# Design review: a nanobody against a winged helix-turn-helix regulator

## The starting interface

The target is a winged helix-turn-helix transcriptional regulator from Hyphomicrobiales, or possibly one domain of it.

Target sequence: MPGRSKATTKLRRAQAEPAAPDDVDEAPPAALDMGPLSGLVGYVLRRAQLSVFDDFIKCFAPLGLRPAQFSALVLIDANPGRSQREIAAALGIQRPNFVAMMDQFERRGLARRLRSDTDRRTHALVLTDDGKRLLGEAETVVAVHEARVTARLGAKGRDALLNLLARL

Starting nanobody: EVQLLESGGGLVQPGGSLRLSCAASGRTLSDLVMAWFRQAPGKERELVSEITFQGYTKYADSVKGRFTISRDNSKNTLYLQMNSLKPEDTAVYYCNAEDVSWTSDDQYWGQGTLVTVSS

Predicted structure:
């Protein structure tokens, strides 16, 4: 169980926050000169990532899945019988966090940790039938999500974007 | 590392209101999915509300219409306005921050603040 917190932080309000603001009738502040920030790949990527993930989270809320959980289900399904260590390493997730994620999957009946016949100290991960069904639903939701967030790019624009990002 | 500090809990009569605050440090809240959870004595911790990067909100059915989650990125602070409180809302309320990605789902928790609703 991670998480301890004692601290104070002072930060200025971000302009990208659309939560129910109290300033319904406000004159916009003078536009800030963003200088070279809009020309920095990392800045633009981070802003795009947040927008794309916001849509993903909204779409996946009815399924009760976060992006990392979706990634884990995909990998377990594609690689049945692999250990928690192997899957966590492939995803870049710290092992205690991945164990907690597996606890949730088992509680929901989506995956199982089976004892290995050759090494009883490790567990082989598999999806249940319910886990495979949920993954199938999630793949449909992902397709709709992908179409929506890339709609203004078009098919060629989407492919070009993916190709360029892979070269970074 | 994200550090979270809740405040604003206390004793209140049924029908009353409280506003919880969660001051965050270590990272900006705009990069995180923020949430409130609660745990009543003898019960499992449950999601009360969450707010995403661009302000999409989700509420547990038991609190819809009574609780409002919000954040102020300039103060790096998450809020929960709780109105029309009921004895069933009595619990320790926890602030939660989640660093969502395709390959990470790190979560950070505050120590909690107690809310007691009783006459």
């Amino acid at each position: 169980m991670p998480g301890r917190s004692k601290a104070t932080t002072k930060l200025r309000r971000a302009q990208a926050e659309p939560a129910a603001p109290d300033d319904v009738d406000e004159a916009p502040p003078a536009a800030l000169d963003m200088g070279p920030l809009s020309g920095l790949v990392g800045y633009v990527l981070r802003r795009a990532q947040l927008s794309v993930f916001d849509d993903f989270i909204k779409c996946f809320a009815p399924l009760g899945l976060r992006p990392a959980q979706f990634s884990a289900l995909v990998l377990i399904d594609a690689n049945p019988g692999r250990s928690q260590r192997e899957i966590a390493a492939a995803l870049g997730i710290q092992r205690p966090n991945f164990v907690a994620m597996m606890d949730q999957f088992e509680r929901r009946g989506l995956a199982r940790r089976l004892r290995s016949d050759t090494d009883r100290r490790t567990h082989a991960l598999v999806l249940t039938d319910d886990g495979k069904r949920l993954l199938g639903e999630a793949e449909t939701v992902v397709a709709v999500h992908e179409a929506r967030v890339t709609a203004r790019l078009g098919a060629k624009g989407r492919d070009a974007l993916l190709n360029l990002l892979a070269r970074l | 590392e994200v550090q979270l500090l809740e405040s604003g809990g206390g004793l209140v009569q049924p029908g009353g209101s409280l506003r919880l605050s969660c001051a965050a440090s270590g990272r900006t809240l705009s990069d995180l999915v923020m949430a409130w959870f609660r745990q009543a004595p003898g019960k499992e911790r449950e999601l009360v509300s969450e707010i995403t990067f661009q302000g999409y909100t989700k509420y547990a059915d038991s609190v819809k219409g009574r609780f409002t989650i919000s954040r102020d990125n300039s103060k790096n602070t998450l809020y929960l306005q709780m109105n029309s409180l009921k004895p069933e809302d009595t619990a320790v309320y926890y602030c939660n921050a989640e660093d969502v990605s395709w390959t990470s789902d790190d979560q950070y928790w505050g120590q909690g603040t107690l809310v007691t609703v009783s006459s």

Residues are numbered sequentially along each chain, not by an antibody scheme. All structures and binding changes here are computed predictions, not experimental observations.

The binder's CDR2 lies against a helical stretch of the target. Binder Phe53 packs on target Leu50, Phe53, Asp54 and Ile57, while binder Thr52 and the backbone at positions 53 and 54 hydrogen-bond to target Asp54. In CDR3, Val100 and Trp102 cover a neighboring hydrophobic patch around target Phe53 and Pro67, and the Ser101 backbone bonds to that of target Ala68. Salt bridges join binder Glu50 and Glu98 to target Arg66, and binder Asp31 to target Arg46.

Each variant is built on and compared with the baseline, the best design so far.

## The end of CDR3 and the flanks of the site

Y108T replaces a tyrosine at the end of CDR3 that has no steady contact with the target. The calculation is indifferent, and the baseline stays. The pose shifts, but threonine finds no partner either, which suggests that the ring contributes little.

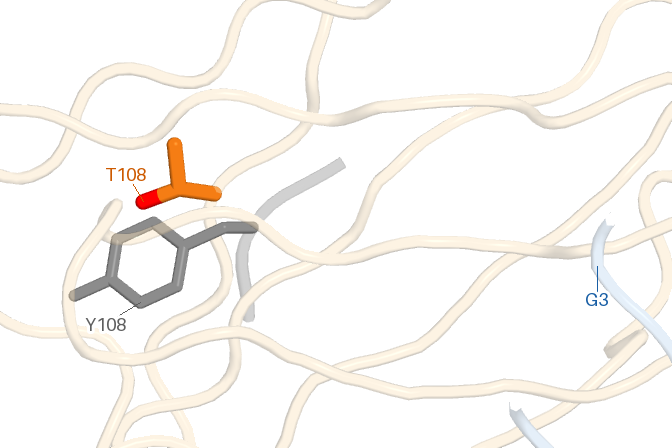
Y108T near target Gly3, with the old side chain in gray, the new one in orange and target residues in blue. These views use one predicted model apiece and draw its polar contacts as dashes; only those that persist from model to model count as bonds in the text.

Y56R changes a CDR2 tyrosine that packs on target Lys58. It is computed to be unfavorable and is dropped. The variant has no reliable pose, so its contacts are unknown. Plausibly, a ring lies well along the lysine's hydrocarbon stem, whereas arginine brings a repelling positive charge.

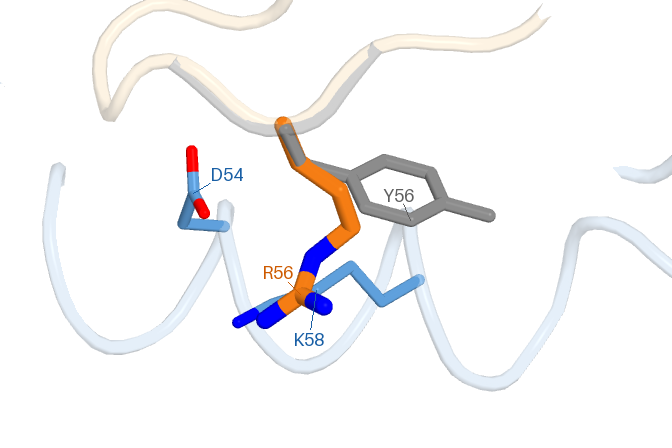
Y56R laid onto the earlier design's pose, with target Asp54 and Lys58.

Y108K puts a positive charge in place of binder Tyr108, which has no lasting hold on the target. Predicted binding is about the same, and the tyrosine stays. Like threonine, lysine makes no steady contact, so this position seems to lie outside the working interface.

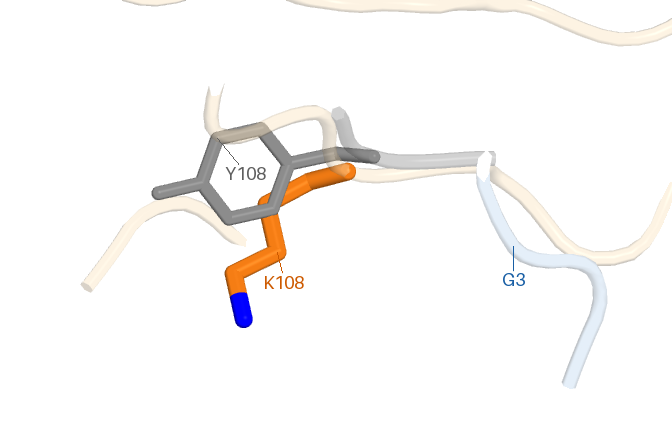
Y108K with target Gly3.

S30G removes the side chain of a CDR1 serine that grazes target Leu50. The replacement is computed to be neutral and is not kept. Glycine grazes the same leucine, and binder Val100 slips off target Phe53 as the pose moves. The serine hydroxyl appears dispensable.

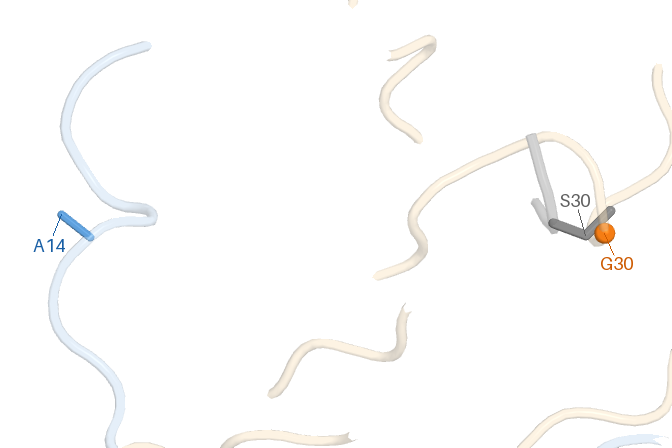
S30G with target Ala14.

## The CDR2 tip and the loops beside it

F53R and Q54L come together. Binder Phe53 packs on target Leu50, Phe53, Asp54 and Ile57, binder Gln54 rests on target Asp54, and both bond to that aspartate through the backbone. The calculation strongly disfavors the pair, which is discarded. No dependable pose emerges. Arginine probably suits the largely hydrophobic patch poorly, and leucine offers no polar group to the aspartate, but the two effects cannot be separated.

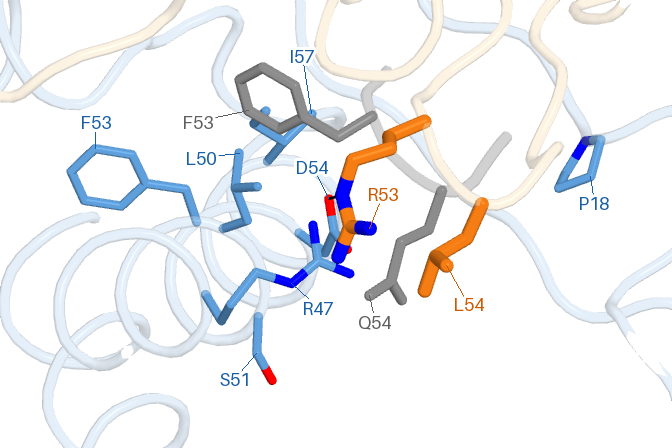
F53R and Q54L with target Leu50, Ser51, Phe53, Asp54 and Ile57.

S104W enlarges a CDR3 serine that only brushes target Ala68 and Ile93. The computed result is level with the baseline, which stands. Tryptophan merely brushes Ala68, so its bulk apparently finds no pocket to fill.

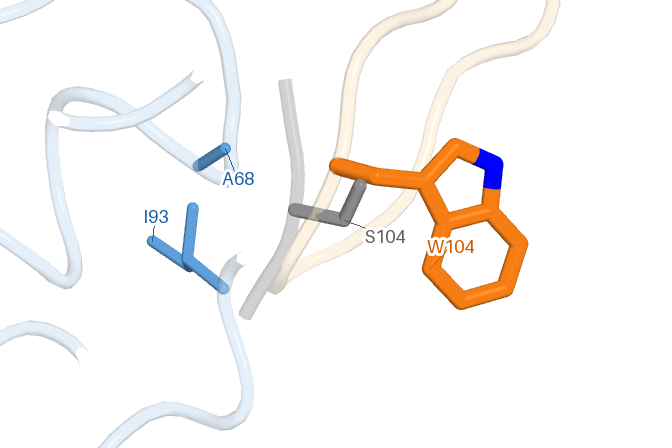
S104W with target Ala68 and Ile93.

F53Y and Q54K again replace the binder's phenylalanine on the hydrophobic patch and its glutamine on target Asp54. This pair is computed to be favorable and becomes the baseline. Tyr53 keeps the phenylalanine's contacts. Lys54 retains the packing and backbone bond to target Asp54, and also packs on and hydrogen-bonds to target Ser51. Binder Asp106 loses a hydrogen bond to target Asn97 as the pose shifts. Keeping a ring while extending polar contact along the helix may explain the gain, though neither replacement is tested alone.

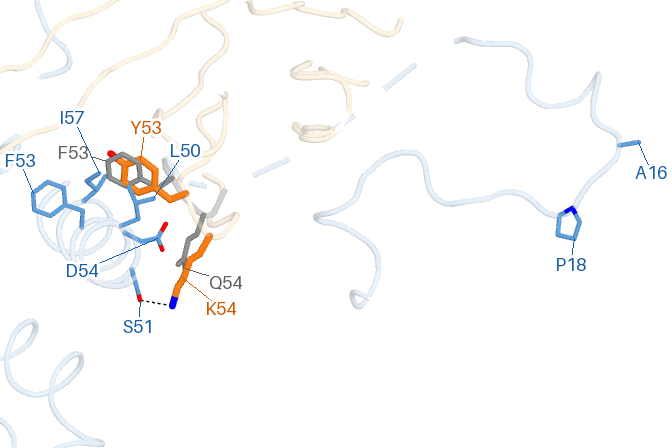
F53Y and Q54K with target Leu50, Ser51, Phe53, Asp54 and Ile57.

D31Y and E98L replace two of the binder's acidic residues. In this baseline Asp31 only skims target Arg46 and Leu50, while Glu98 packs on target Arg66 and forms a salt bridge with it. The combination is computed to be strongly unfavorable and is not carried forward. The model cannot place the variant with confidence. Losing a charge partner for Arg66 is a likely cause, but a bulky, uncharged tyrosine near Arg46 could also contribute.

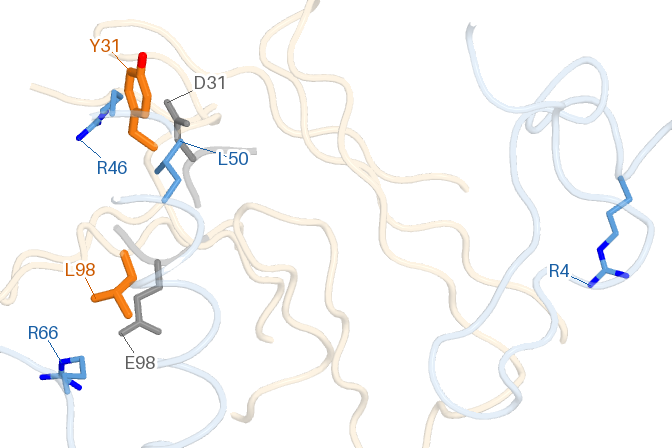
E98L and D31Y with target Arg46, Leu50 and Arg66.

## The CDR2 strand and the target's Lys58 to Arg66 stretch

Y56L and D105P change the binder tyrosine on target Lys58 and a CDR3 aspartate in marginal contact with target Arg66. The calculation shows no clear preference, so neither is kept. Leu56 still packs on Lys58, Pro105 packs on target Ala68, and binder Asp106 gains a salt bridge with target Arg4. An uncharged hydrophobic side chain seems adequate at 56, although the proline could mask a loss.

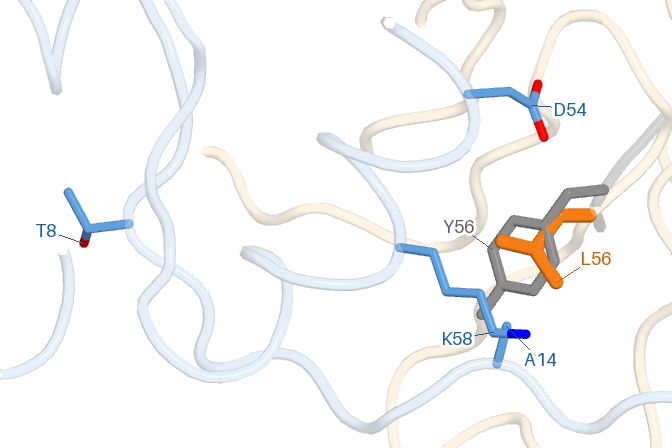
Y56L with target Asp54 and Lys58.

K58R replaces the binder's own Lys58, which lightly touches target Lys6 and Ala61. The calculation favors it, and it joins the baseline. Arg58 packs on target Ala61 in a shifted pose, although its charge lies close to target Arg66. The longer side chain and flat guanidinium group may add enough packing to outweigh that repulsion.

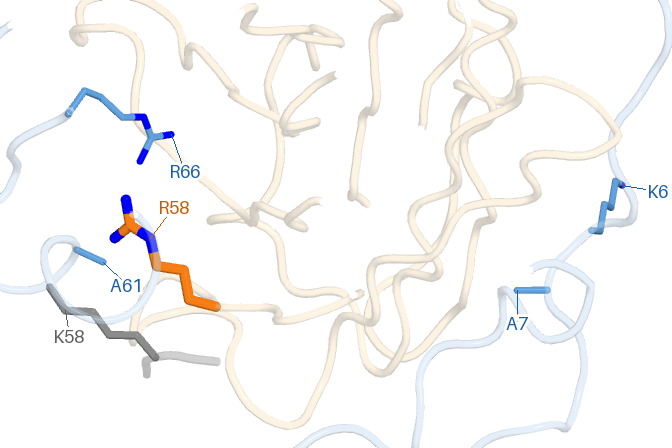
K58R with target Lys6, Ala7, Ala61 and Arg66.

Y56W puts a larger ring in place of the binder tyrosine packed on target Lys58. It is computed to be favorable and is carried forward. Trp56 keeps that contact and also reaches target Ala61. Together with the arginine and leucine variants, this suggests that the spot accepts uncharged packing and rewards a ring broad enough to span a turn of the helix.

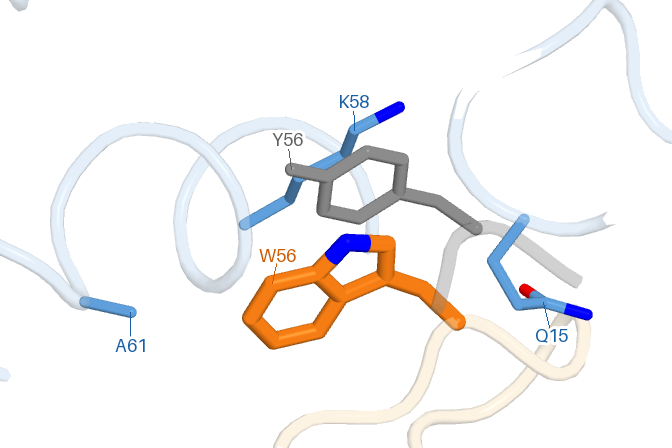
Y56W with target Gln15, Lys58 and Ala61.

## CDR3 and the periphery

W102V shrinks the CDR3 tryptophan, which in this baseline packs on target Phe53, Phe56 and Pro67. The replacement is computed to make little difference, and tryptophan stays. Of those contacts, valine keeps only Phe53. Binder Thr103 gains packing on target Gly92, while the salt bridge from binder Asp31 to target Arg46 and the backbone bond from binder Ser101 to target Ala68 both disappear. The contacts do not explain why these losses cost so little.

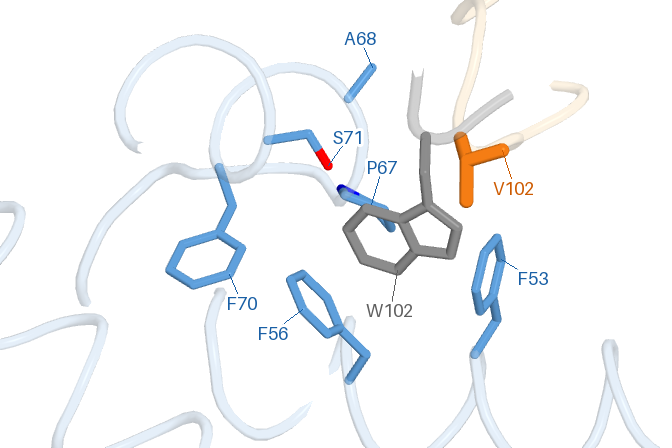
W102V with target Phe53, Phe56, Pro67, Ala68, Phe70 and Ser71.

T28A and D99E alter a CDR1 and a CDR3 residue, neither in steady contact with the target. The calculation neither favors nor disfavors them, and the baseline is unchanged. The new side chains also stay clear of the target, which probably accounts for the tie.

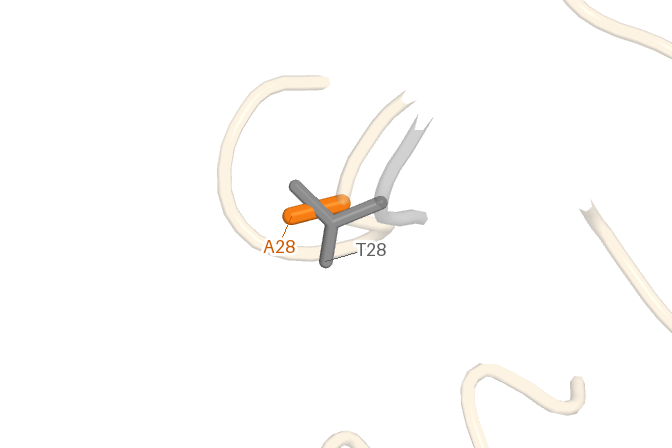
T28A, with no target residue close enough to be drawn.

Y59R replaces a binder tyrosine at the far end of CDR2 that grazes target Leu11 and Arg12. Predicted binding hardly changes, so the variant is set aside. Arg59 packs on target Ala19 and forms a salt bridge with target Asp22. Binder Trp56, Thr57 and Arg58 also gain contacts along that segment, while binder Asp31 loses its bridge to target Arg46. The target's proline- and alanine-rich N-terminal region may be too flexible for such contacts to count for much.

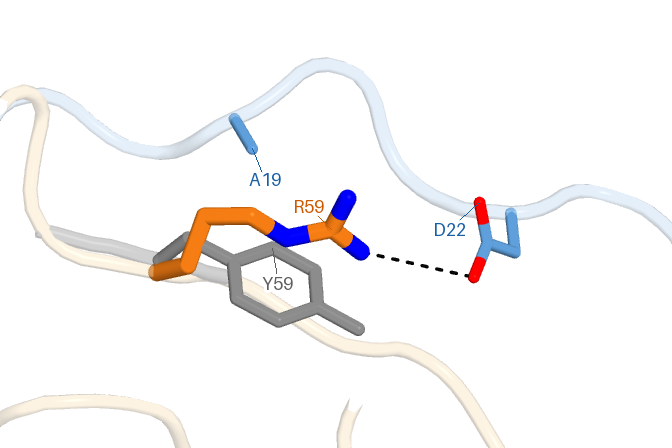
Y59R with target Ala19 and Asp22, with the old binder laid onto the new pose.

L32Y and D105G change a CDR1 leucine with no steady target contact and the CDR3 aspartate at the fringe of target Arg66. This variant is computed to be on a par with the baseline and is not adopted. Neither new residue engages the target, and binder Tyr53 loses its packing on target Ile57. The aspartate's glancing contact seems expendable.

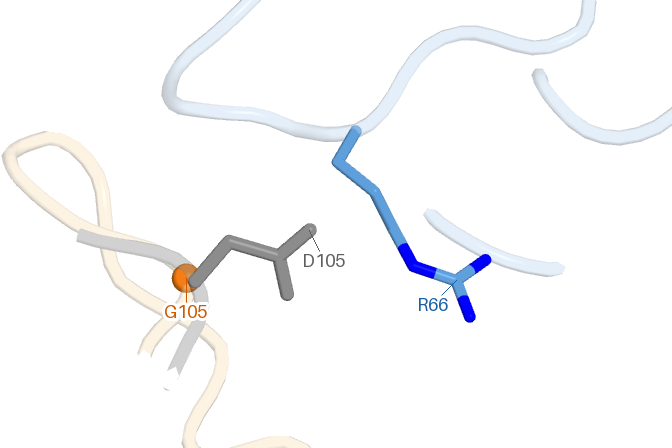
D105G, from the variant with L32Y, and target Arg66.

L29I and D105G combine the same removal of binder Asp105 from beside target Arg66 with a change to another CDR1 leucine that lacks steady contact. The pair is favored by the calculation and becomes the baseline. Neither Ile29 nor Gly105 holds the target, but the pose shifts and binder Asp31 gains packing on target Arg46 and Leu50. The branched isoleucine may reseat CDR1. Since neither replacement is tested alone, the credit belongs to the pair.

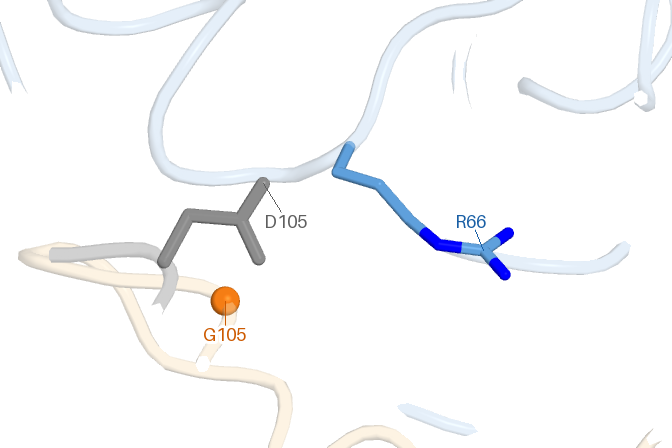
D105G, from the variant with L29I, and target Arg66.

## The resulting design

The best design carries L29I, F53Y, Q54K, Y56W, K58R and D105G. It is computed to be far more favorable than the start, and its interface is predicted with confidence.

Final sequence: EVQLLESGGGLVQPGGSLRLSCAASGRTISDLVMAWFRQAPGKERELVSEITYKGWTRYADSVKGRFTISRDNSKNTLYLQMNSLKPEDTAVYYCNAEDVSWTSGDQYWGQGTLVTVSS

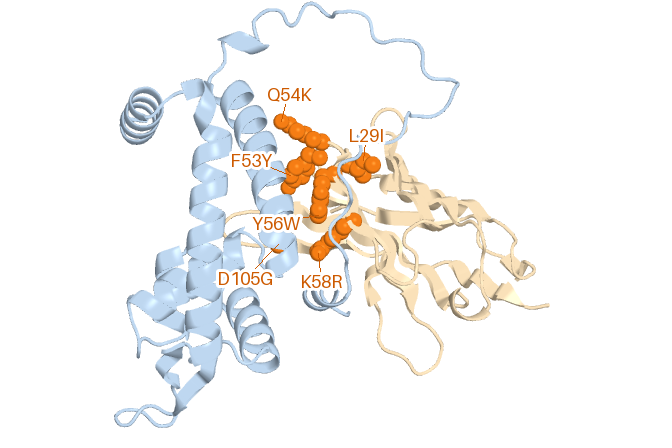
The whole final complex, with the target in pale blue, the binder in pale orange and the side chains that differ from the start as orange spheres.

## What the target wants

The predictions favor a binder whose CDR2 follows the target's helical face from Leu50 to Ala61. The preferred arrangement has an aromatic ring at binder position 53, over target Leu50, Phe53 and Ile57, and a long polar side chain such as lysine at 54, reaching target Ser51. Binder Thr52 and the adjacent backbone hydrogen-bond to target Asp54. Further along, tryptophan at binder position 56 covers target Lys58 and Ala61, and arginine at 58 adds packing on that alanine.

The favored designs also keep acids facing the target's arginines: binder Glu50 and Glu98 at Arg66, and binder Asp31 at Arg46. Binder Val100 and Trp102 supply hydrophobic cover around target Phe53 and Pro67, although valine is tolerated at 102. Isoleucine at binder position 29 with glycine at 105 appears to help indirectly.

The calculations argue against arginine at binder position 56, against pairing arginine at 53 with leucine at 54, and against replacing Asp31 and Glu98 together with uncharged residues. The replacements tried at binder positions 30, 104 and 108, and new contacts with the target's N-terminal region, bring no predicted gain.